Editing a minibinder against an ADF-H domain from Paramoeba aestuarina

The binder covers a patch of a Paramoeba aestuarina ADF-H domain-containing protein where a helical face meets a strand. Hydrophobic side chains fill the middle, with charged and polar ones around them.

Target sequence: MAETVVCRMEGKAADHFEKVTNAEPGAALIFKCSRKDAKIIVDDYFDSISPGDLAEELAGDNRLVIYRCGWKLPDQSNRAAPANLLVWFNPVESSDISIKRTYYPTMMDLLQKYPMLFKREYQINNVADFSEDWLKKQNYLLHFDSDLK

Starting binder, 73 residues: HHEEVELDPDDEELFQDPEFIAPALEFYLRRLRENPDFPFESGGSLSSIVANQLFRFRKRNPEQFREILESLQ

The two are predicted to dock like this:
């Protein structure tokens, strides 16, 4: 029963993590959790990718994604601040308990280590649900104002 | 009152493990502190999924849940 594994970022993964969290809107970092090595591995990086194209890249496999976008401010400023989303693509057809015992604790560890870095975290079981419309419904935008930091 | 709809059996197995409940509860409490208005009832977010599973564990194991919660103070 000691099957729970927390994967950690080191080296290349930590470098790409820093890069995406400071990137322009639309940047995406795709991580794969290696249960065997207890490591987060860089699978791919996009300087700019639409939500739909990203979803097509991920069909059929489990991945963690950091997606950089804007979050519309709740006041009357009509401005958007940078936001980093942490998304676990957990397709139904490729999920099992071993994967969940790796990805759940890894996501929770990342969110606890970087509590102010991620605007929100998500688990998506159908990759087609990750879309521009889905982002807009949750007050995310594909841009942000550089002076809002 | 939230309803327990179509839960993944693998999630159910994971969230029956008390060793996983403690870190999950700590995670939930931190998320709640960071955003008190967080809509934990909304689907699709990891925090909502974890919250629902914690509520299910509490309903079924109230004494053990209380002990775990007390251990996190």
């Amino acid at each position: 029963m000691a099957e729970t594994v927390v994967c950690r970022m080191e080296g290349k993964a930590a470098d790409h993590f820093e890069k995406v969290t400071n990137a322009e809107p639309g940047a995406a970092l795709i991580f794969k959790c290696s249960r065997k090595d207890a490591k987060i591995i860089v699978d791919d990086y996009f300087d700019s990718i639409s939500p739909g194209d990203l979803a097509e890249e991920l069909a059929g496999d489990n991945r963690l994604v950091i997606y950089r976008c804007g979050w519309k401010l709740p006041d009357q400023s009509n401005r958007a601040a940078p936001a980093n989303l942490l998304v676990w693509f957990n397709p139904v057809e490729s999920s099992d308990i071993s994967i969940k015992r790796t990805y759940y604790p890894t996501m929770m560890d990342l969110l606890q280590k970087y509590p102010m870095l991620f605007k929100r975290e998500y688990q998506i079981n159908n990759v087609a649900d990750f879309s521009e419309d889905w982002l807009k419904k949750q007050n995310y935008l594909l841009h942000f104002d550089s002076d809002l930091k | 009152h939230h309803e327990e709809v179509e839960l993944d059996p693998d999630d159910e197995e994971l969230f029956q493990d008390p060793e996983f409940i403690a870190p999950a509860l700590e995670f939930y409490l931190r998320r709640l502190r960071e955003n008190p208005d967080f809509p934990f009832e909304s689907g699709g977010s990891l925090s909502s999924i974890v919250a629902n599973q914690l509520f299910r564990f509490r309903k079924r194991n109230p004494e053990q849940f209380r002990e775990i919660l007390e251990s996190l103070q």

Nothing here is measured in a lab: all structures and outcomes are computed. Each round edits the best design so far, initially the starting binder, and is compared with it.

Q: Does Arg31 to Tyr confer improved recognition of the target?

A: No, predicted recognition worsens greatly. Arg31, on the binder's second helix, forms a salt bridge with the target's Glu121. Tyrosine swaps a flexible, charged chain for a stiff ring, which may fit poorly here, but the variant has no reliable pose to confirm this. The edit is dropped.

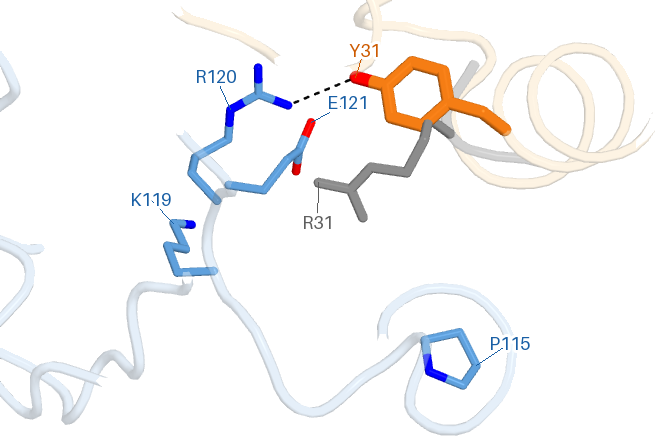
Arg31 to Tyr near the target's Arg120 and Glu121, with the old side chain gray, the new one orange and target residues blue. Only one of the repeated predictions is pictured each time, with dashes for its possible hydrogen bonds; a bond that most other predictions lack is treated as absent in the text.

Q: Do Asp11 to Val, Leu46 to Gln and Ser47 to Asn weaken binding?

A: Yes, predicted binding falls sharply. On the binder's first helix, Asp11 pairs with the target's Lys100 and hydrogen-bonds to its Tyr104. On the third, Leu46 nestles against the target's Trp88, Tyr104 and Met107, while Ser47 hydrogen-bonds to its Glu121. Removing a charge partner or burying a polar amide could each be costly, but the edits cannot be judged separately. None is kept.

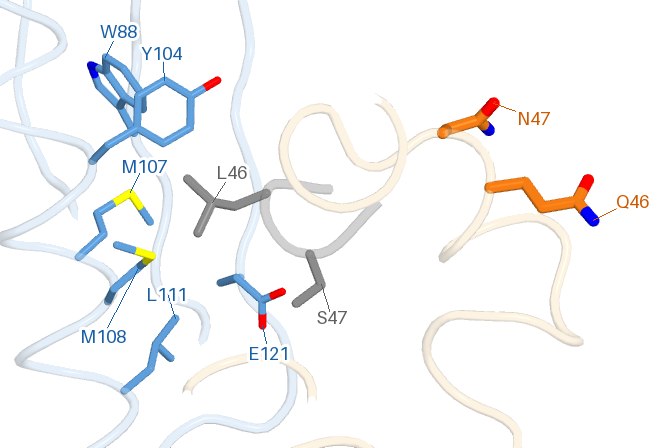
Leu46 to Gln and Ser47 to Asn, laid onto the earlier pose, near the target's Trp88, Tyr104 and Glu121.

Q: Is it true that Leu14 to Met and Phe38 to Ala would leave binding unaffected?

A: No, predicted binding would drop steeply. The binder's Leu14, in the first helix, lies against the target's Ile97, Arg101 and Tyr104, and its loop residue Phe38 rests on the target's Arg120. Methionine is more flexible than leucine and alanine lacks the ring, so packing may loosen at either site. Both are discarded.

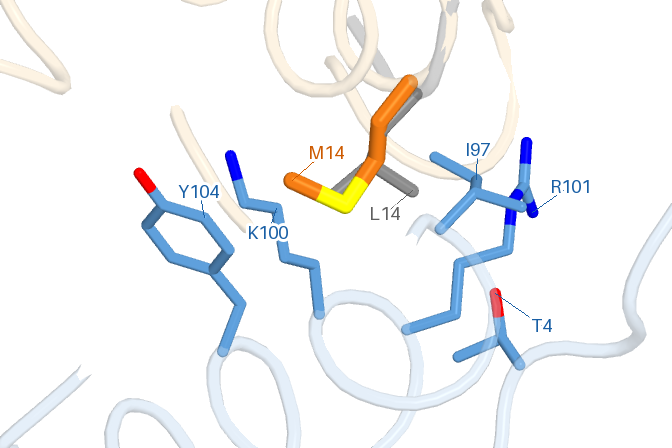
Leu14 to Met beside the target's Ile97, Arg101 and Tyr104.

Q: Quick sanity check on Glu26 to Arg: gain, loss, or wash?

A: A predicted loss. Glu26, on the binder's second helix, only grazes the target's Gln112. The edit reverses a charge, but so faint a contact does not explain why the model can no longer place the binder with confidence. Glu26 stays.

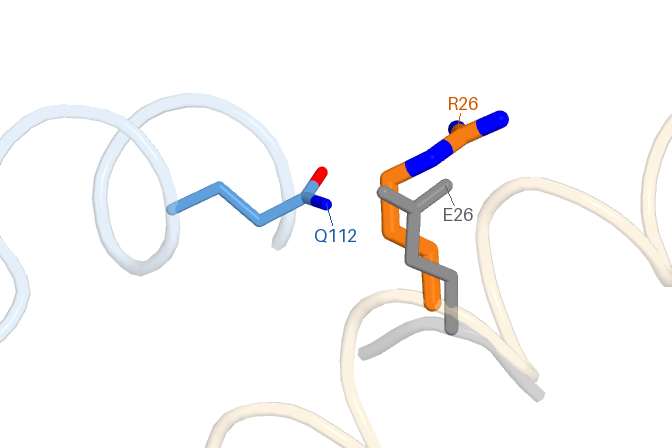
Glu26 to Arg near the target's Gln112.

Q: Do Glu13 to Phe, Leu14 to Val and Ser47 to Tyr improve recognition?

A: No, computed recognition is much worse. The binder's Glu13 and Leu14 both touch the target's Ile97 from the first helix. Shorter valine may not reach as far as leucine, and tyrosine may be too large to replace Ser47 beside the target's Glu121. No dependable pose emerges to test either idea, and the set is dropped.

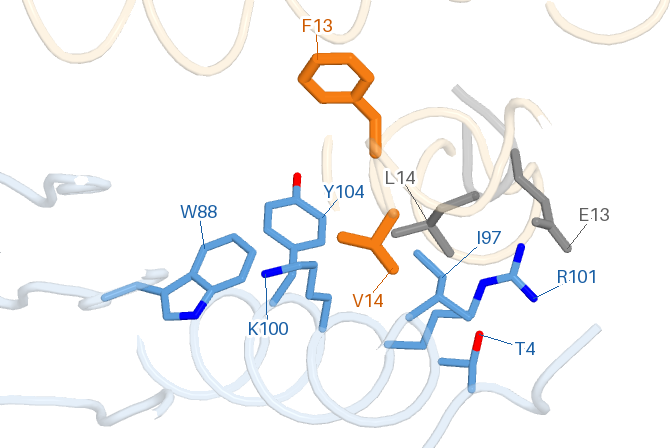
Leu14 to Val and Glu13 to Phe near the target's Ile97, Arg101 and Tyr104.

Q: Does Phe38 to Ser weaken binding?

A: Yes, in the model it does. Small, polar serine cannot offer the broad face that the binder's Phe38 presents to the target's Arg120. The ring may help through that contact or by steadying its own loop; the variant's placement is too uncertain to say. Phe38 remains.

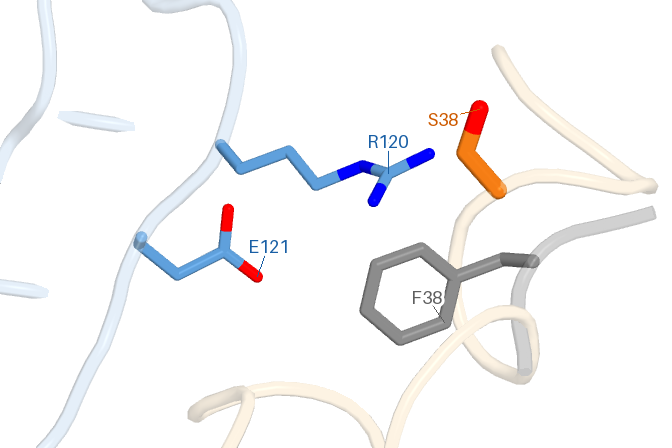
Phe38 to Ser beside the target's Arg120 and Glu121.

Q: Would Asp8 to Trp, Glu13 to Ile and Ile49 to Trp leave binding unaffected?

A: No, binding is expected to fall a long way. The binder's loop residue Asp8 forms a salt bridge with the target's Lys100, Glu13 touches the target's Ile97, and Ile49, on the third helix, meets the target's Gln123. The lost charge pair or the bulky new rings could be responsible. None carries forward.

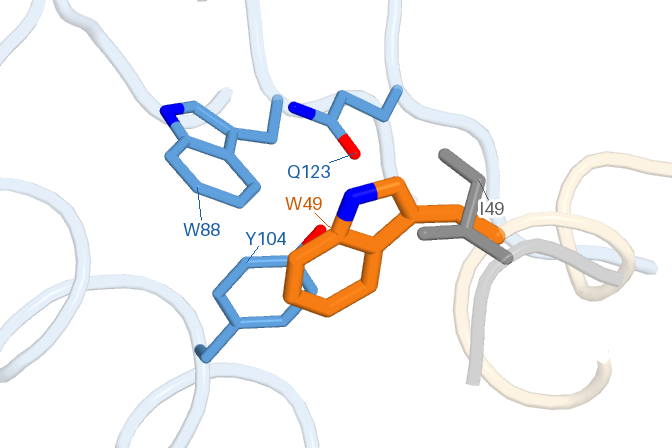
Ile49 to Trp, laid onto the earlier pose, near the target's Trp88, Tyr104 and Gln123.

Q: Quick check on Asp10 to Met, Arg31 to Leu and Glu34 to Asp: gain, loss, or wash?

A: A predicted wash. On the binder's first helix, Met10 keeps aspartate's contacts with the target's Asp96 and Lys100 and adds Ser95 and Ile97. On the second, Leu31 gives up the salt bridge to the target's Glu121, and the shorter Asp34 no longer reaches its Pro115. Gains and losses may cancel, but the bridge is evidently dispensable in this combination, so its loss alone may not explain the tyrosine result. The edits are not adopted.

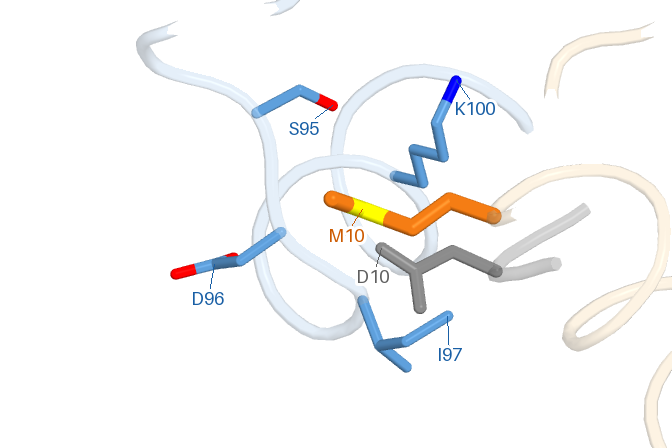
Asp10 to Met beside the target's Ser95, Asp96, Ile97 and Lys100.

Q: Do Asp17 to Ile, Pro39 to Gln and Val50 to Ala improve recognition?

A: No, modelled recognition is far poorer. In the binder's loops, Asp17 pairs with the target's Arg101 and Pro39 brushes its Arg120; on the third helix, Val50 leans on the target's Tyr104. The edits remove a charge, a backbone constraint and some hydrophobic bulk, any of which could matter. All are set aside.

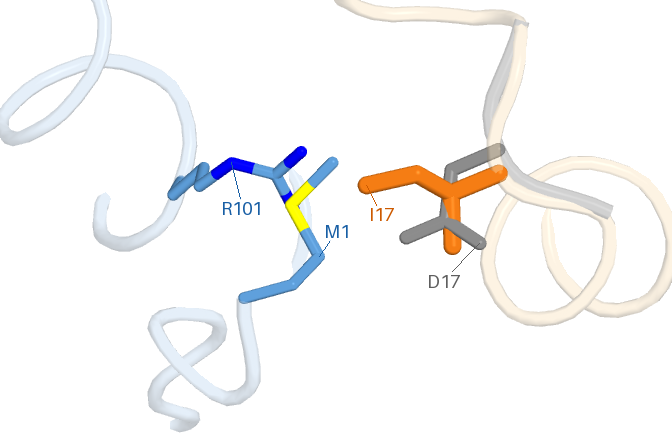
Asp17 to Ile, laid onto the earlier pose, near the target's Met1 and Arg101.

Q: Do Glu13 to His and Arg31 to Gln weaken binding?

A: Yes, the prediction is much weaker, with no trustworthy pose. Histidine changes the binder's contact with the target's Ile97, and neutral glutamine cannot form a salt bridge with its Glu121. Since the Leu31 variant manages without that bridge, these contacts leave the size of the drop unexplained. Neither edit is kept.

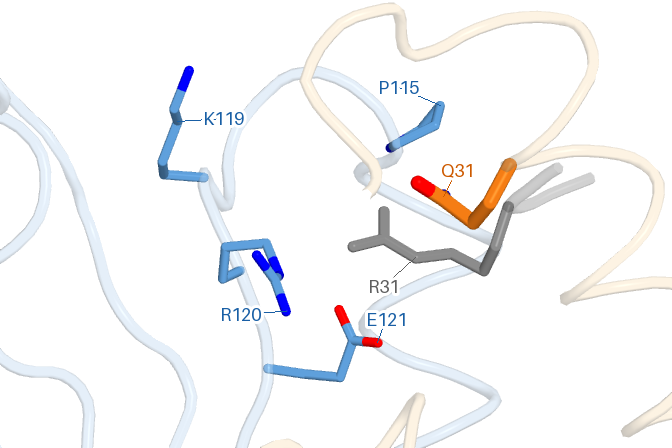
Arg31 to Gln near the target's Pro115, Arg120 and Glu121.

Q: Is it true that Glu6 to Lys and Gly44 to Asn would leave binding unaffected?

A: No, predicted binding would rise. Both are binder loop positions, and position 6 has no lasting target contact before or after. Asn44 keeps glycine's backbone hydrogen bond with the target's Gln123 and adds another to that residue's backbone, while the binder's Pro39 settles onto the target's Arg120. The new amide is the likelier contributor, though the charge reversal could also help. This becomes the best design so far.

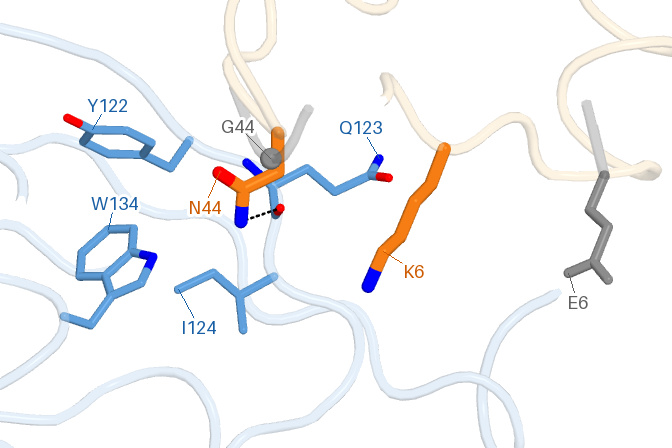
Gly44 to Asn and Glu6 to Lys, with the target's Tyr122, Gln123, Ile124 and Trp134.

Q: Quick check on Glu26 to Ile, Arg31 to Val and Ser45 to Glu: gain, loss, or wash?

A: A large predicted loss. Isoleucine and valine branch close to the backbone, which may unsettle the binder's second helix, and Val31 cannot pair with the target's Glu121. The binder's loop residue Ser45 lightly touches the target's Glu121 and Tyr122, so glutamate there might be repelled. These remain guesses without a credible pose, and the edits are dropped.

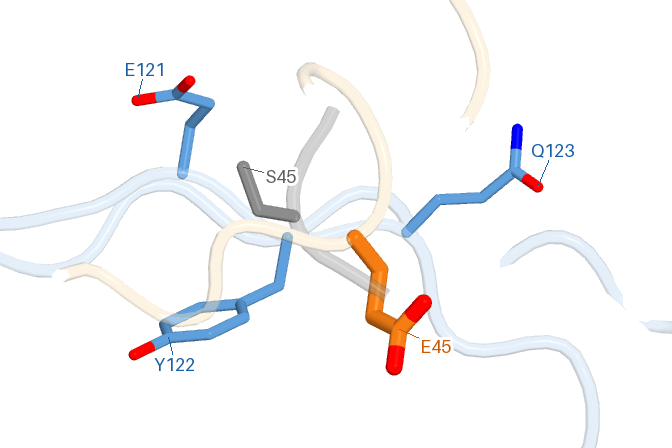
Ser45 to Glu, laid onto the earlier pose, beside the target's Glu121, Tyr122 and Gln123.

Q: Does Leu46 to Phe confer improved recognition?

A: Yes, predicted recognition improves greatly. The binder's Phe46 retains leucine's contacts with the target's Trp88, Tyr104, Met107 and Glu121, including a backbone hydrogen bond to Glu121, and also reaches Met108, Leu111 and Tyr122. The ring appears to fill a hydrophobic hollow that leucine only partly occupies.

Nearby, the binder's Asn44 now touches the target's Ile124 and Trp134 and hydrogen-bonds to the latter. The binder's Phe38 leaves the target's Arg120, and Ser47 loses a backbone hydrogen bond to the target's Glu121, so neither contact seems essential here. This is now the best design so far.

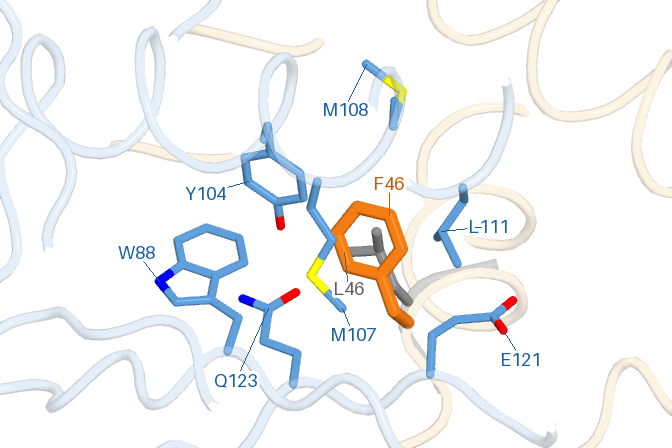
Leu46 to Phe among the target's Trp88, Tyr104, Met107, Met108 and Leu111.

Q: Does Ser47 to Asp weaken binding?

A: No, predicted binding looks about the same. The binder's Asp47 trades serine's hydrogen bond for simple contact with the target's Glu121, bringing like charges close. That would usually be unfavorable, and the contacts do not show why it is tolerated. Ser47 is retained.

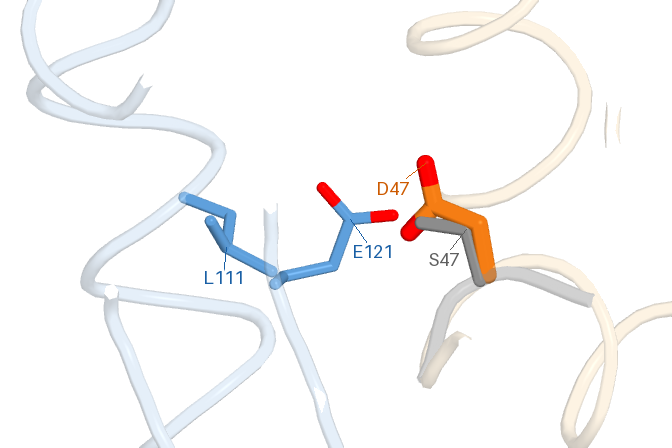
Ser47 to Asp near the target's Leu111 and Glu121.

Q: Would Phe27 to His leave binding unaffected?

A: No, computed binding would drop. Phe27, on the binder's second helix, covers the target's Met108, Leu111 and Gln112. Histidine keeps Met108 and Leu111, loses Gln112 and hydrogen-bonds to Glu121. The binder's Glu26 and Arg30 also gain hydrogen bonds, while Asn44 loses its bond to the target's Trp134. The new polar contacts apparently cannot make up for a smaller, more polar ring on a greasy surface. Phe27 stays.

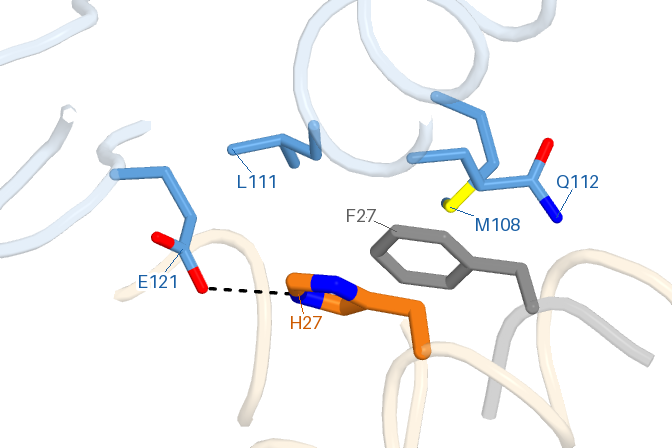
Phe27 to His beside the target's Met108, Leu111, Gln112 and Glu121.

Q: Quick check on Asp10 to Ala, Glu41 to Arg and Ser47 to Asp: gain, loss, or wash?

A: A predicted gain. The binder's Ala10 loses contact with the target's Ser95 but stays against Asp96 and Lys100, perhaps easing repulsion from Asp96. In a binder loop, Arg41 meets the target's Arg120 despite their like charges, where glutamate had no stable contact. Asp47 again adjoins the target's Glu121.

The binder's Ser45 gains a hydrogen bond to that glutamate and Val50 reaches the target's Met108, although Asn44 loses some packing. Asp47 alone makes little difference, which points toward the other edits or the combination. All three enter the best design so far.

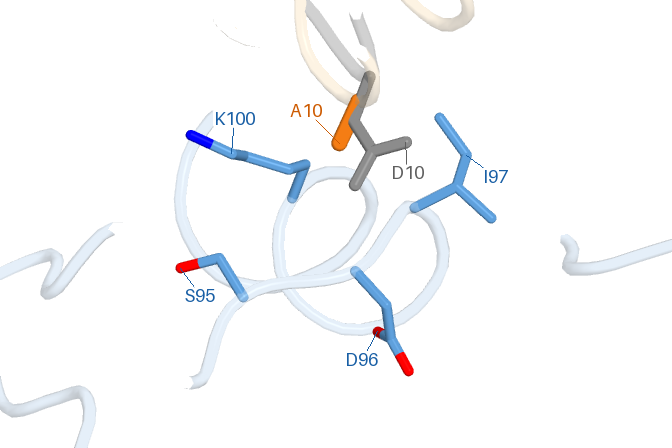
Asp10 to Ala near the target's Ser95, Asp96 and Lys100.

Q: Does Pro23 to Gln confer improved recognition?

A: No; predicted recognition is essentially unaffected. Pro23, on the binder's second helix, makes no consistent target contact, and glutamine merely skims the target's Thr4 and Pro105. The binder's Ala10 picks up the target's Ser95 while Phe20 slips off its Met108, suggesting a minor rearrangement. The edit is not kept.

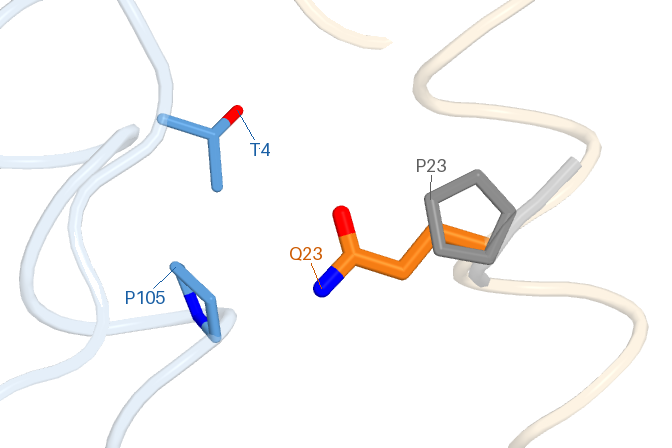
Pro23 to Gln near the target's Thr4 and Pro105.

The overall best design carries Glu6 to Lys, Asp10 to Ala, Glu41 to Arg, Gly44 to Asn, Leu46 to Phe and Ser47 to Asp. It is predicted to bind far better than the starting binder, with a confidently modelled interface.

Final sequence: HHEEVKLDPADEELFQDPEFIAPALEFYLRRLRENPDFPFRSGNSFDSIVANQLFRFRKRNPEQFREILESLQ

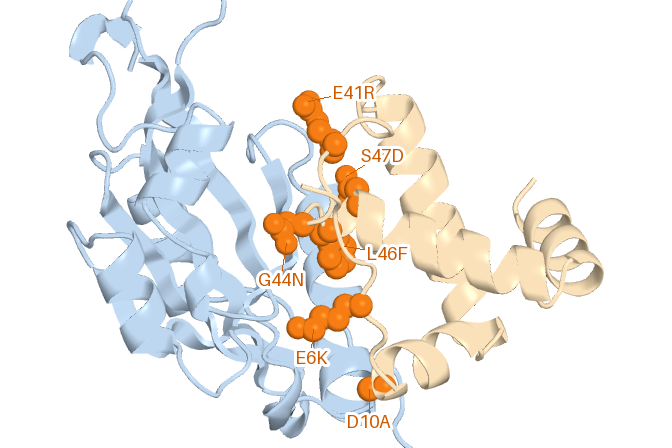
The final complex, with the target pale blue, the binder pale orange and side chains that differ from the start as orange spheres.

Above all, the predictions favor hydrophobic coverage of the target's Trp88, Tyr104, Met107, Met108 and Leu111. Phenylalanine at binder position 46 gives the clearest gain, and phenylalanine beats histidine at 27. The binder's Leu14, Phe15, Phe20 and Val50 surround the target's Tyr104, though none is tested alone.

Around this core, the favored design pairs the binder's Asp8 and Asp11 with the target's Lys100, Asp17 with its Arg101, and Arg31 with its Glu121. Binder positions 44 and 46 make backbone hydrogen bonds to the target's strand, with a small amide at 44 reaching the target's Trp134. Binder position 10 accepts nonpolar side chains in the combinations tried, while glutamine at 23 and aspartate at 47 are tolerated.

The predictions argue against arginine at binder position 26, histidine at 27, tyrosine at 31 and serine at 38. Polar substitutions in the core and bulky rings in place of small or charged contacts also look risky, although that evidence comes mostly from combined edits.